Scientist: The target is an RNA polymerase II subunit A small phosphatase-like protein from Sphingobacterium: METLIVLDLDKTLLYAVQNKLERDEDFKMGSYFIYKRPYLDHFLTLLARDFKLAIWSSADDVYVKQLVERIKPAHITFEFVWGRSRTTKKRKSVTDDYYFVKRLSKIKQKGFKLERTLIIDDTAEKSMLNYGNAVQVAEFTGDPVDDELLQLSNYLQTLKDAENVRIIEKRFWRNG

The starting nanobody, numbered sequentially along its chain, is: EVQLVESGGGLVQAGGSLRLSCVASGITLGDRVIAWYRQPPGNERDWVATINPFSTLYADSVKGRFTVSRDNAKNTLYLQMNSLEPEDTATYYCWDNRSRIWGQGTLVTVSS

Modelled complex:
Amino acid sequence: METLIVLDLDKTLLYAVQNKLERDEDFKMGSYFIYKRPYLDHFLTLLARDFKLAIWSSADDVYVKQLVERIKPAHITFEFVWGRSRTTKKRKSVTDDYYFVKRLSKIKQKGFKLERTLIIDDTAEKSMLNYGNAVQVAEFTGDPVDDELLQLSNYLQTLKDAENVRIIEKRFWRNG
Amino acid sequence: EVQLVESGGGLVQAGGSLRLSCVASGITLGDRVIAWYRQPPGNERDWVATINPFSTLYADSVKGRFTVSRDNAKNTLYLQMNSLEPEDTATYYCWDNRSRIWGQGTLVTVSS
Repeated sequence: METLIVLDLDKTLLYAVQNKLERDEDFKMGSYFIYKRPYLDHFLTLLARDFKLAIWSSADDVYVKQLVERIKPAHITFEFVWGRSRTTKKRKSVTDDYYFVKRLSKIKQKGFKLERTLIIDDTAEKSMLNYGNAVQVAEFTGDPVDDELLQLSNYLQTLKDAENVRIIEKRFWRNG
Repeated sequence: EVQLVESGGGLVQAGGSLRLSCVASGITLGDRVIAWYRQPPGNERDWVATINPFSTLYADSVKGRFTVSRDNAKNTLYLQMNSLEPEDTATYYCWDNRSRIWGQGTLVTVSS
């Protein structure tokens, strides 16, 4: 059984901003300038050979679908493409603000084993909620020399045959 | 040890062209993220262009005028600079992302 990799979008695979950086965007979507993280196409193509891939973002469902259509290489198929409707809304008790949680039970209900599921996200708080399954990546904000996805693809290859990813230490993957 | 050595700088009149070279030793450039930066006199270092195995990226200020390329057989990165303007006057550096090593730089002066 192939391991499932569930990928966040903003600041993980791309950077979407309303003010253009001092370089050309990869494409525009509405009022947003979209910058793909370096190595994105290579990363997705390489991982699709040994893994099942999925997208889960806390952004609006329609926006997520449209964004994925613009970045997906032609030969890649995602197991699912989920947006905000698949997250759980939680209230911050101090500020009355809301945040959106990605609950692993939704993945399990889709028929995937959590022992063979990796969640890739740039946010430390989100990664702590899914500790046994999470791989935290550096936040991408348009740095043209970023190579995080290349390093991540090399690391994820070391996990492709693991029977239970939840028992493997993944917090310090960049250190070796 | 990793070393990057820039060359090809000099004095050129506005509208002219110049080609810079960055020769690498201790690394193989072909699979690296390598970038050109420039530092105008009295200013901070600015990003100019980046090359990786799959793509090239350019700052708005140089796009259409500068071209970065790589010769893997010579382990050398090039920056072709056309239609030079006085604002392009700077010391130009190459930089290897993985080793975080800078070259010593090569000065380009564009006279009006």

Colleague: The structures and binding effects are all computed predictions that experiments would need to confirm.

Scientist: The first round is F54L+W95K. The nanobody's F54, in CDR2, rests against target Y39 and H42, and its W95, in CDR3, against target V145. What happens?

Colleague: The pair is predicted to be very damaging, and no reliable bound arrangement emerges. Both aromatic rings are gone, and lysine brings a charge to a hydrophobic contact. Either change could be responsible, and the starting design remains our reference.

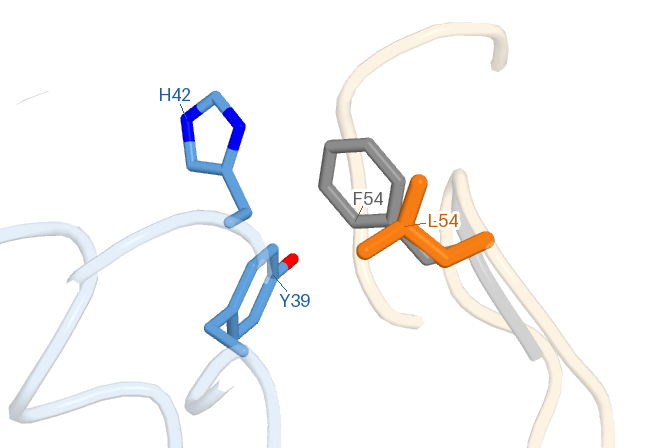
F54L overlaid on the reference pose near target Y39 and H42, with the old side chain gray, the new one orange and target residues blue. Each close-up shows one of several predicted models, with close polar atoms joined by dashes; a bond that most other predictions lack is treated as absent in the text.

Scientist: What about W95L alone, at that same contact with target V145?

Colleague: Computed binding drops sharply, again without a dependable pose. Leucine is hydrophobic too, so that property alone seems insufficient. The broad tryptophan ring may be needed to cover V145 or support the nanobody's own surface.

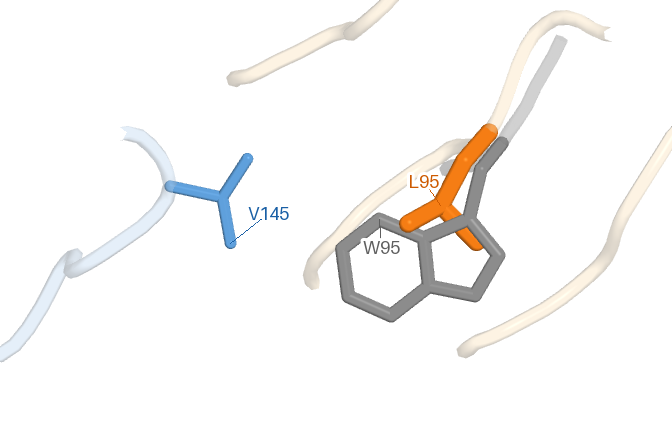
W95L beside target V145.

Scientist: Next is T50P+Y58K, both in CDR2. T50 lies against target P144 and V145, while Y58 just grazes target R23.

Colleague: That is expected to hurt badly, and the nanobody cannot be placed with confidence. Proline could distort the strand facing P144, and lysine could repel R23, but their effects can't be separated.

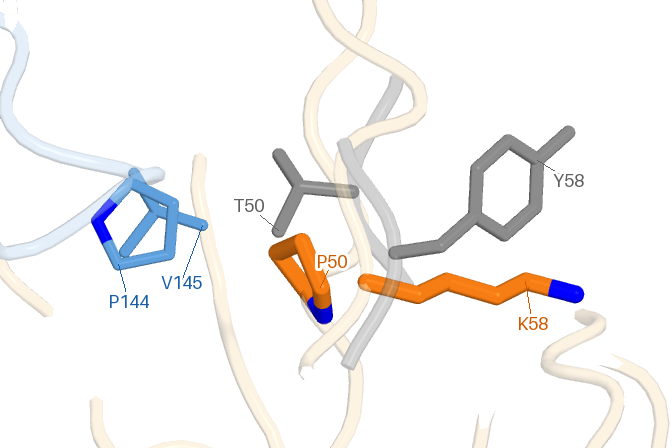
T50P+Y58K, with target P144 and V145.

Scientist: And I34V, in CDR1? The isoleucine makes no lasting contact with the target.

Colleague: It is predicted to bind better and becomes the reference. Valine has no lasting contact either, so the interface doesn't explain the gain. A smaller side chain might subtly alter the nanobody's internal packing.

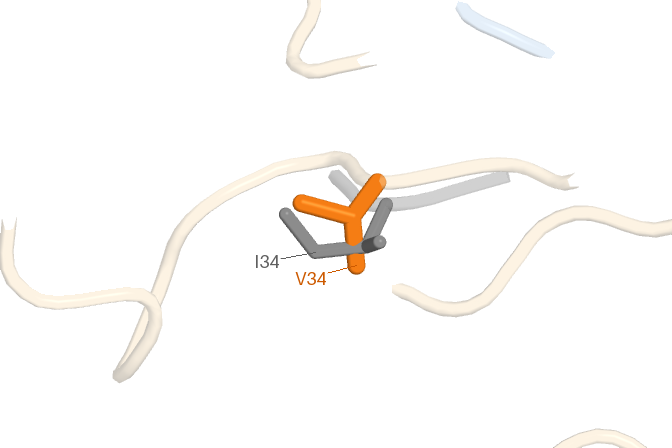
I34V, with no target residue near enough to draw.

Scientist: How does F54V fare, replacing the ring that meets target Y39 and H42?

Colleague: Predicted binding is far worse, with no trustworthy pose. Phenylalanine offers a wide, flat surface to those two target rings, and a short, branched valine probably can't reach across them.

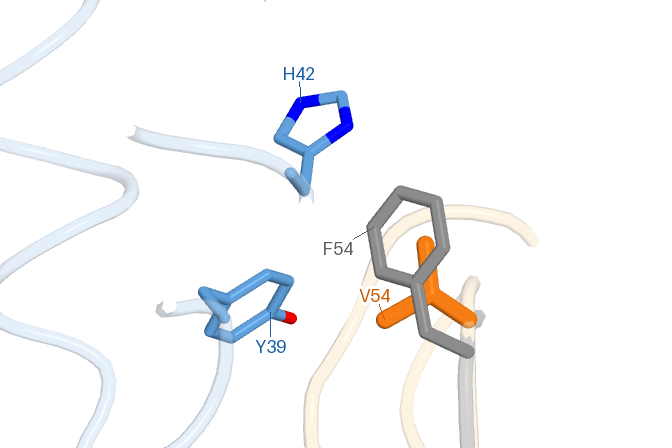
F54V beside target Y39 and H42.

Scientist: What does Y58F do, given that the tyrosine only brushes target R23?

Colleague: Computed binding goes down, so Y58 stays. Phenylalanine brushes R23 just as lightly, and the contacts offer no explanation. The missing hydroxyl may matter to the nanobody's own structure or its exposure to water.

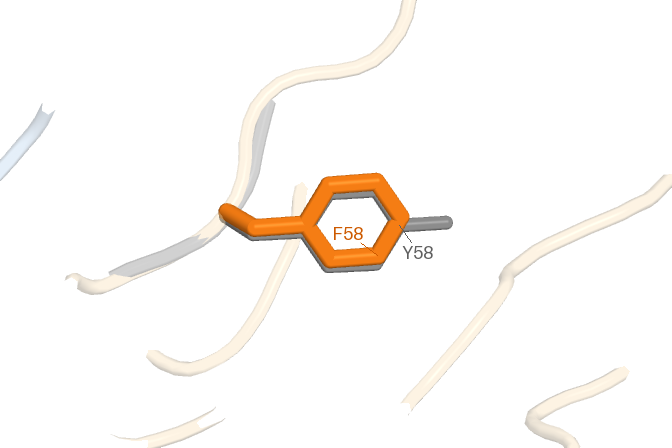
Y58F, with no target residue close enough to show.

Scientist: Now D31L+T50W. In the reference, CDR1's D31 skims target Y39 and L150, and T50 only lightly touches target P144 and V145.

Colleague: Together they are expected to hurt a great deal, leaving no credible pose. Tryptophan may be too bulky for the space beside P144, though exchanging a charge for leucine at 31 could also contribute.

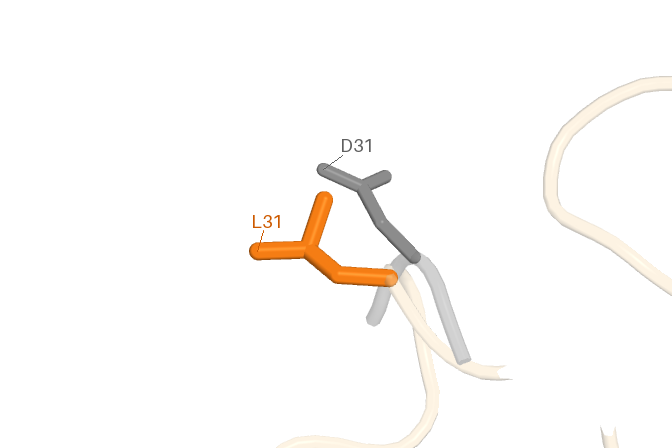
D31L overlaid on the reference pose, with no target residue in drawing range.

Scientist: Take L57F+N97F. L57 in CDR2 leans on target P144. N97 in CDR3 sits against target V145 and hydrogen-bonds to its backbone and to target D147.

Colleague: This variant is predicted to bind much worse, and its placement is uncertain. Phenylalanine can't supply asparagine's side-chain hydrogen bonds, and either new ring might crowd the target loop.

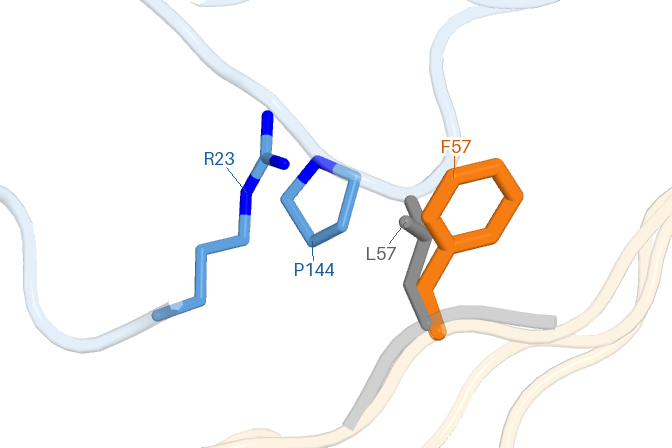
L57F overlaid on the reference pose, with target R23 and P144.

Scientist: What about R32L+F54N? R32 in CDR1 makes glancing contact with target Y39, and F54 lies against target Y39 and H42.

Colleague: Computed binding falls steeply, with no convincing complex. A small polar residue is probably a poor substitute for the ring at 54, which fits the F54V result. The effect of R32L itself remains unknown.

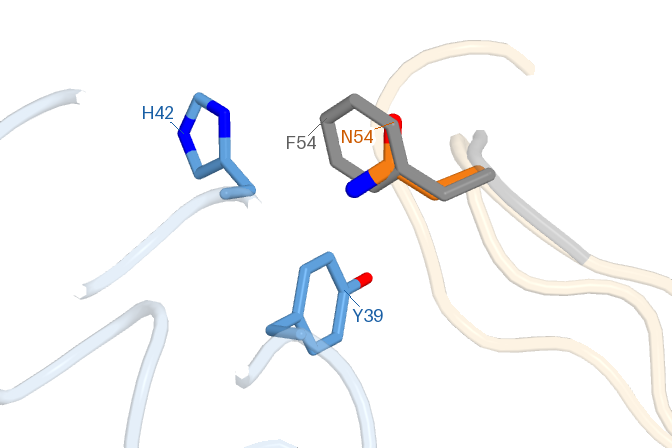
F54N overlaid on the reference pose, with target Y39 and H42.

Scientist: Then comes P53K+R100K. P53 in CDR2 presses on target Y39, while R100 in CDR3 has no persistent target contact.

Colleague: The pair is predicted to be advantageous and joins I34V in the reference. K53 only grazes Y39, and K100 still has no steady partner, so the contacts don't account for it. Removing proline might relax CDR2, but neither mutation can be credited individually.

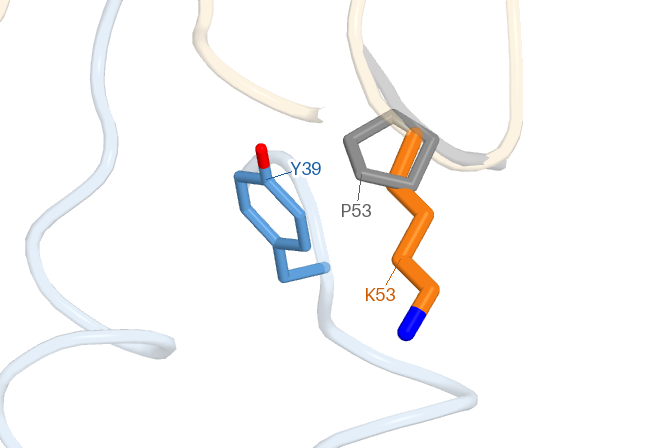
P53K beside target Y39.

Scientist: And D31E+V33L, both in CDR1? D31 brushes target Y39, and V33 nestles against target Y39 and V145.

Colleague: Computed binding goes up, and both are carried forward. E31 has no steady target contact, while L33 keeps both of valine's partners. In CDR3, W95 picks up packing against V145, which had lapsed in the reference. N97 gives up its packing on V145 and now rests against D147 instead of hydrogen-bonding to it. The larger leucine may fill the space between Y39 and V145 better, though this round doesn't isolate it.

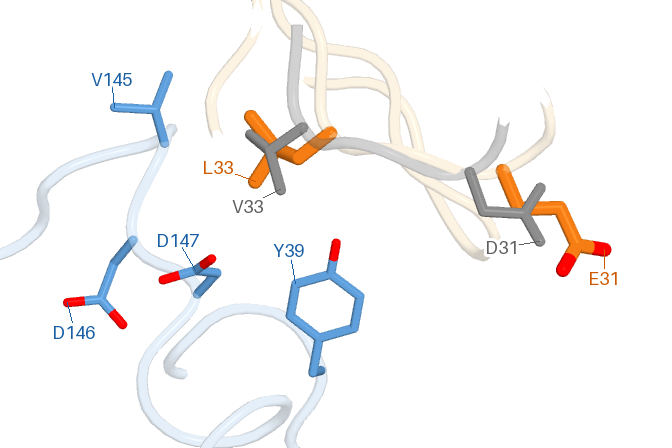
D31E+V33L, with target Y39, V145, D146 and D147.

Scientist: What happens with L33V+K53P? L33 contacts target Y39 and V145, and K53 has no steady target contact in this reference.

Colleague: Restoring those two starting residues is predicted to be strongly damaging. V33 still touches both partners, P53 rests on Y39 again, and N97 regains its V145 packing and D147 hydrogen bond in place of packing on D147. Restored contacts evidently don't guarantee better predicted binding. The snugness of the fit at 33 may matter more.

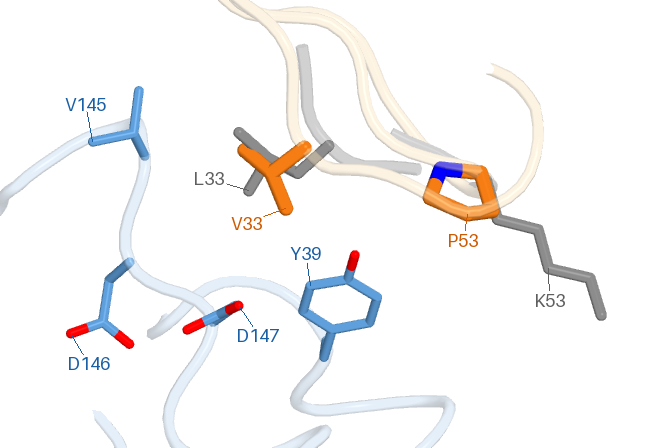
L33V+K53P, with target Y39, V145, D146 and D147.

Scientist: How about E31D+K53P, where neither current residue holds a lasting contact with the target?

Colleague: That is predicted to be tolerated, with essentially no change, and the reference stands. D31 has no steady partner, and P53 merely skims Y39. Since proline is acceptable here with L33 present, suspicion for the previous round's loss falls on L33V.

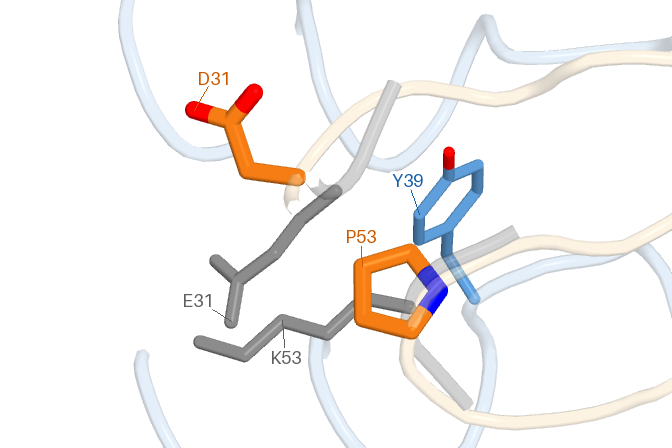
E31D+K53P, with target Y39.

Scientist: Next, E31D+N97P. E31 has no steady partner, while N97 hydrogen-bonds to the backbone of target V145 and rests against target D147.

Colleague: It is expected to hurt severely, and no reliable pose is found. E31D was tolerated alongside K53P, so N97P is the likelier cause. Proline can't donate a hydrogen bond and may also bend CDR3 out of shape.

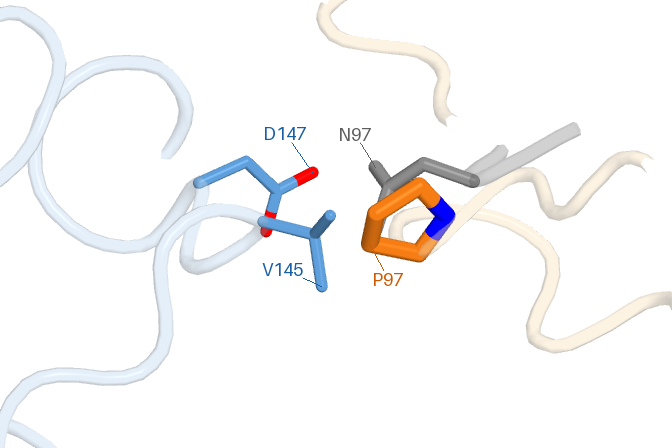
N97P beside target V145 and D147.

Scientist: And L33V+N97P, changing both the leucine against target Y39 and V145 and the asparagine that meets target V145 and D147?

Colleague: Computed binding is far lower, although a pose does emerge. V33 keeps both partners and P97 lies against V145, but the backbone hydrogen bond is gone and W95 loses its packing on V145. Both mutations probably loosen the fit around that target valine.

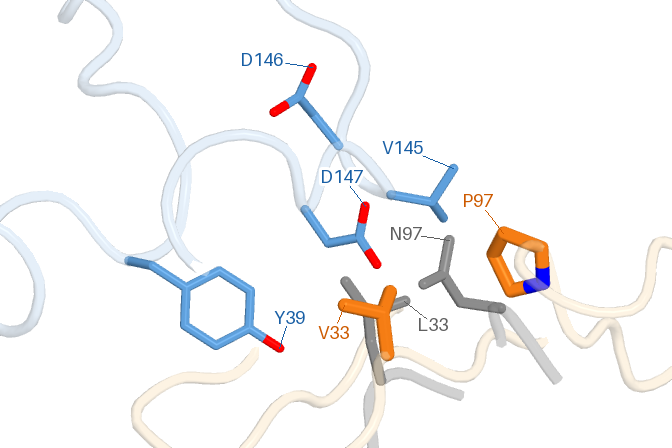
L33V+N97P, with target Y39, V145, D146 and D147.

Scientist: What of T50I+W95F? T50 now hydrogen-bonds to the backbone of target P144, and both T50 and W95 sit against target V145.

Colleague: The prediction is for much worse binding, with no dependable placement. Isoleucine lacks threonine's hydroxyl for that bond, and phenylalanine offers less surface than tryptophan. Either loss could be enough.

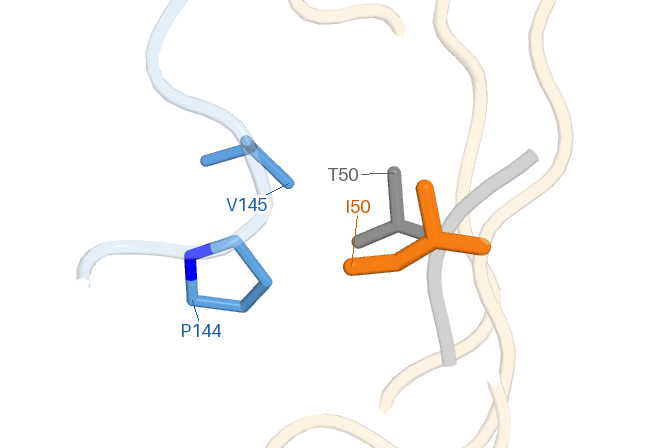
T50I beside target P144 and V145.

Scientist: What does K53P do by itself, replacing a lysine with no steady target contact?

Colleague: Computed binding is about the same, so K53 stays. Proline only brushes target Y39, suggesting that this position contributes little in this background. Adding L33V to this variant gives the one with the large predicted loss seen earlier, which singles out the value of leucine at 33.

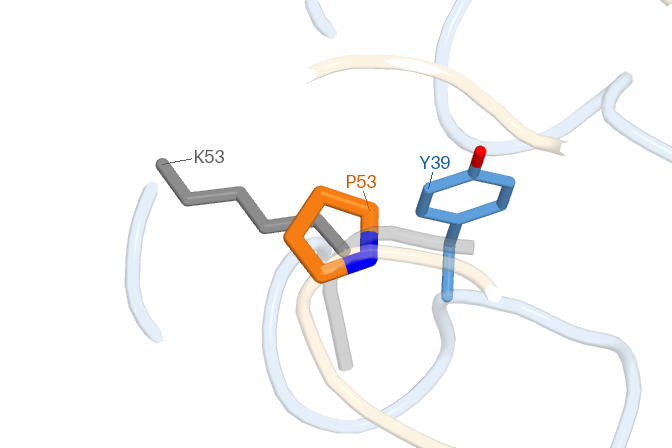
K53P beside target Y39.

Scientist: Which design comes out best overall?

Colleague: The one carrying D31E+V33L+I34V+P53K+R100K. It is predicted to bind far better than the start, with a confidently modelled interface. Its sequence is: EVQLVESGGGLVQAGGSLRLSCVASGITLGERLVAWYRQPPGNERDWVATINKFSTLYADSVKGRFTVSRDNAKNTLYLQMNSLEPEDTATYYCWDNRSKIWGQGTLVTVSS

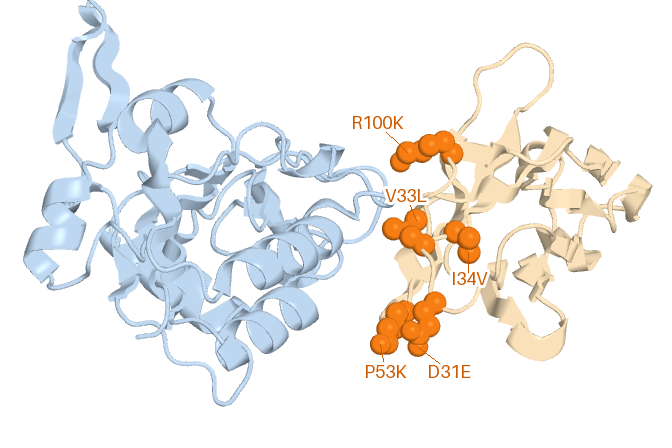
The whole final complex, with the target pale blue, the nanobody pale orange and side chains that differ from the start as orange spheres.

Scientist: So what does this target want from a binder?

Colleague: The predictions favor a close hydrophobic fit around target Y39, H42, P144 and V145. On the nanobody, that means leucine rather than valine at 33 to span Y39 and V145, an aromatic F54 against Y39 and H42, and the large W95 against V145. They also favor small polar side chains that hydrogen-bond to the target's backbone, T50 to P144 and N97 to V145, although those two were only changed in pairs.

The nanobody's L57 adds packing on target P144, and its N52 on Y39. In the framework, W47 lies against target R23 and P144, D60 forms a salt bridge with K20 and hydrogen bonds to the backbone of E22 and R23, and K63 forms a salt bridge with D24. None of these five was changed alone, so their importance is inferred from the model.

Away from the main contacts, the predictions favor valine at 34 and tyrosine at 58, and leave some freedom at 31 and 53. They argue against shrinking the side chains at 33, 54 or 95, and against putting proline or bulky hydrophobic residues at 50 or 97.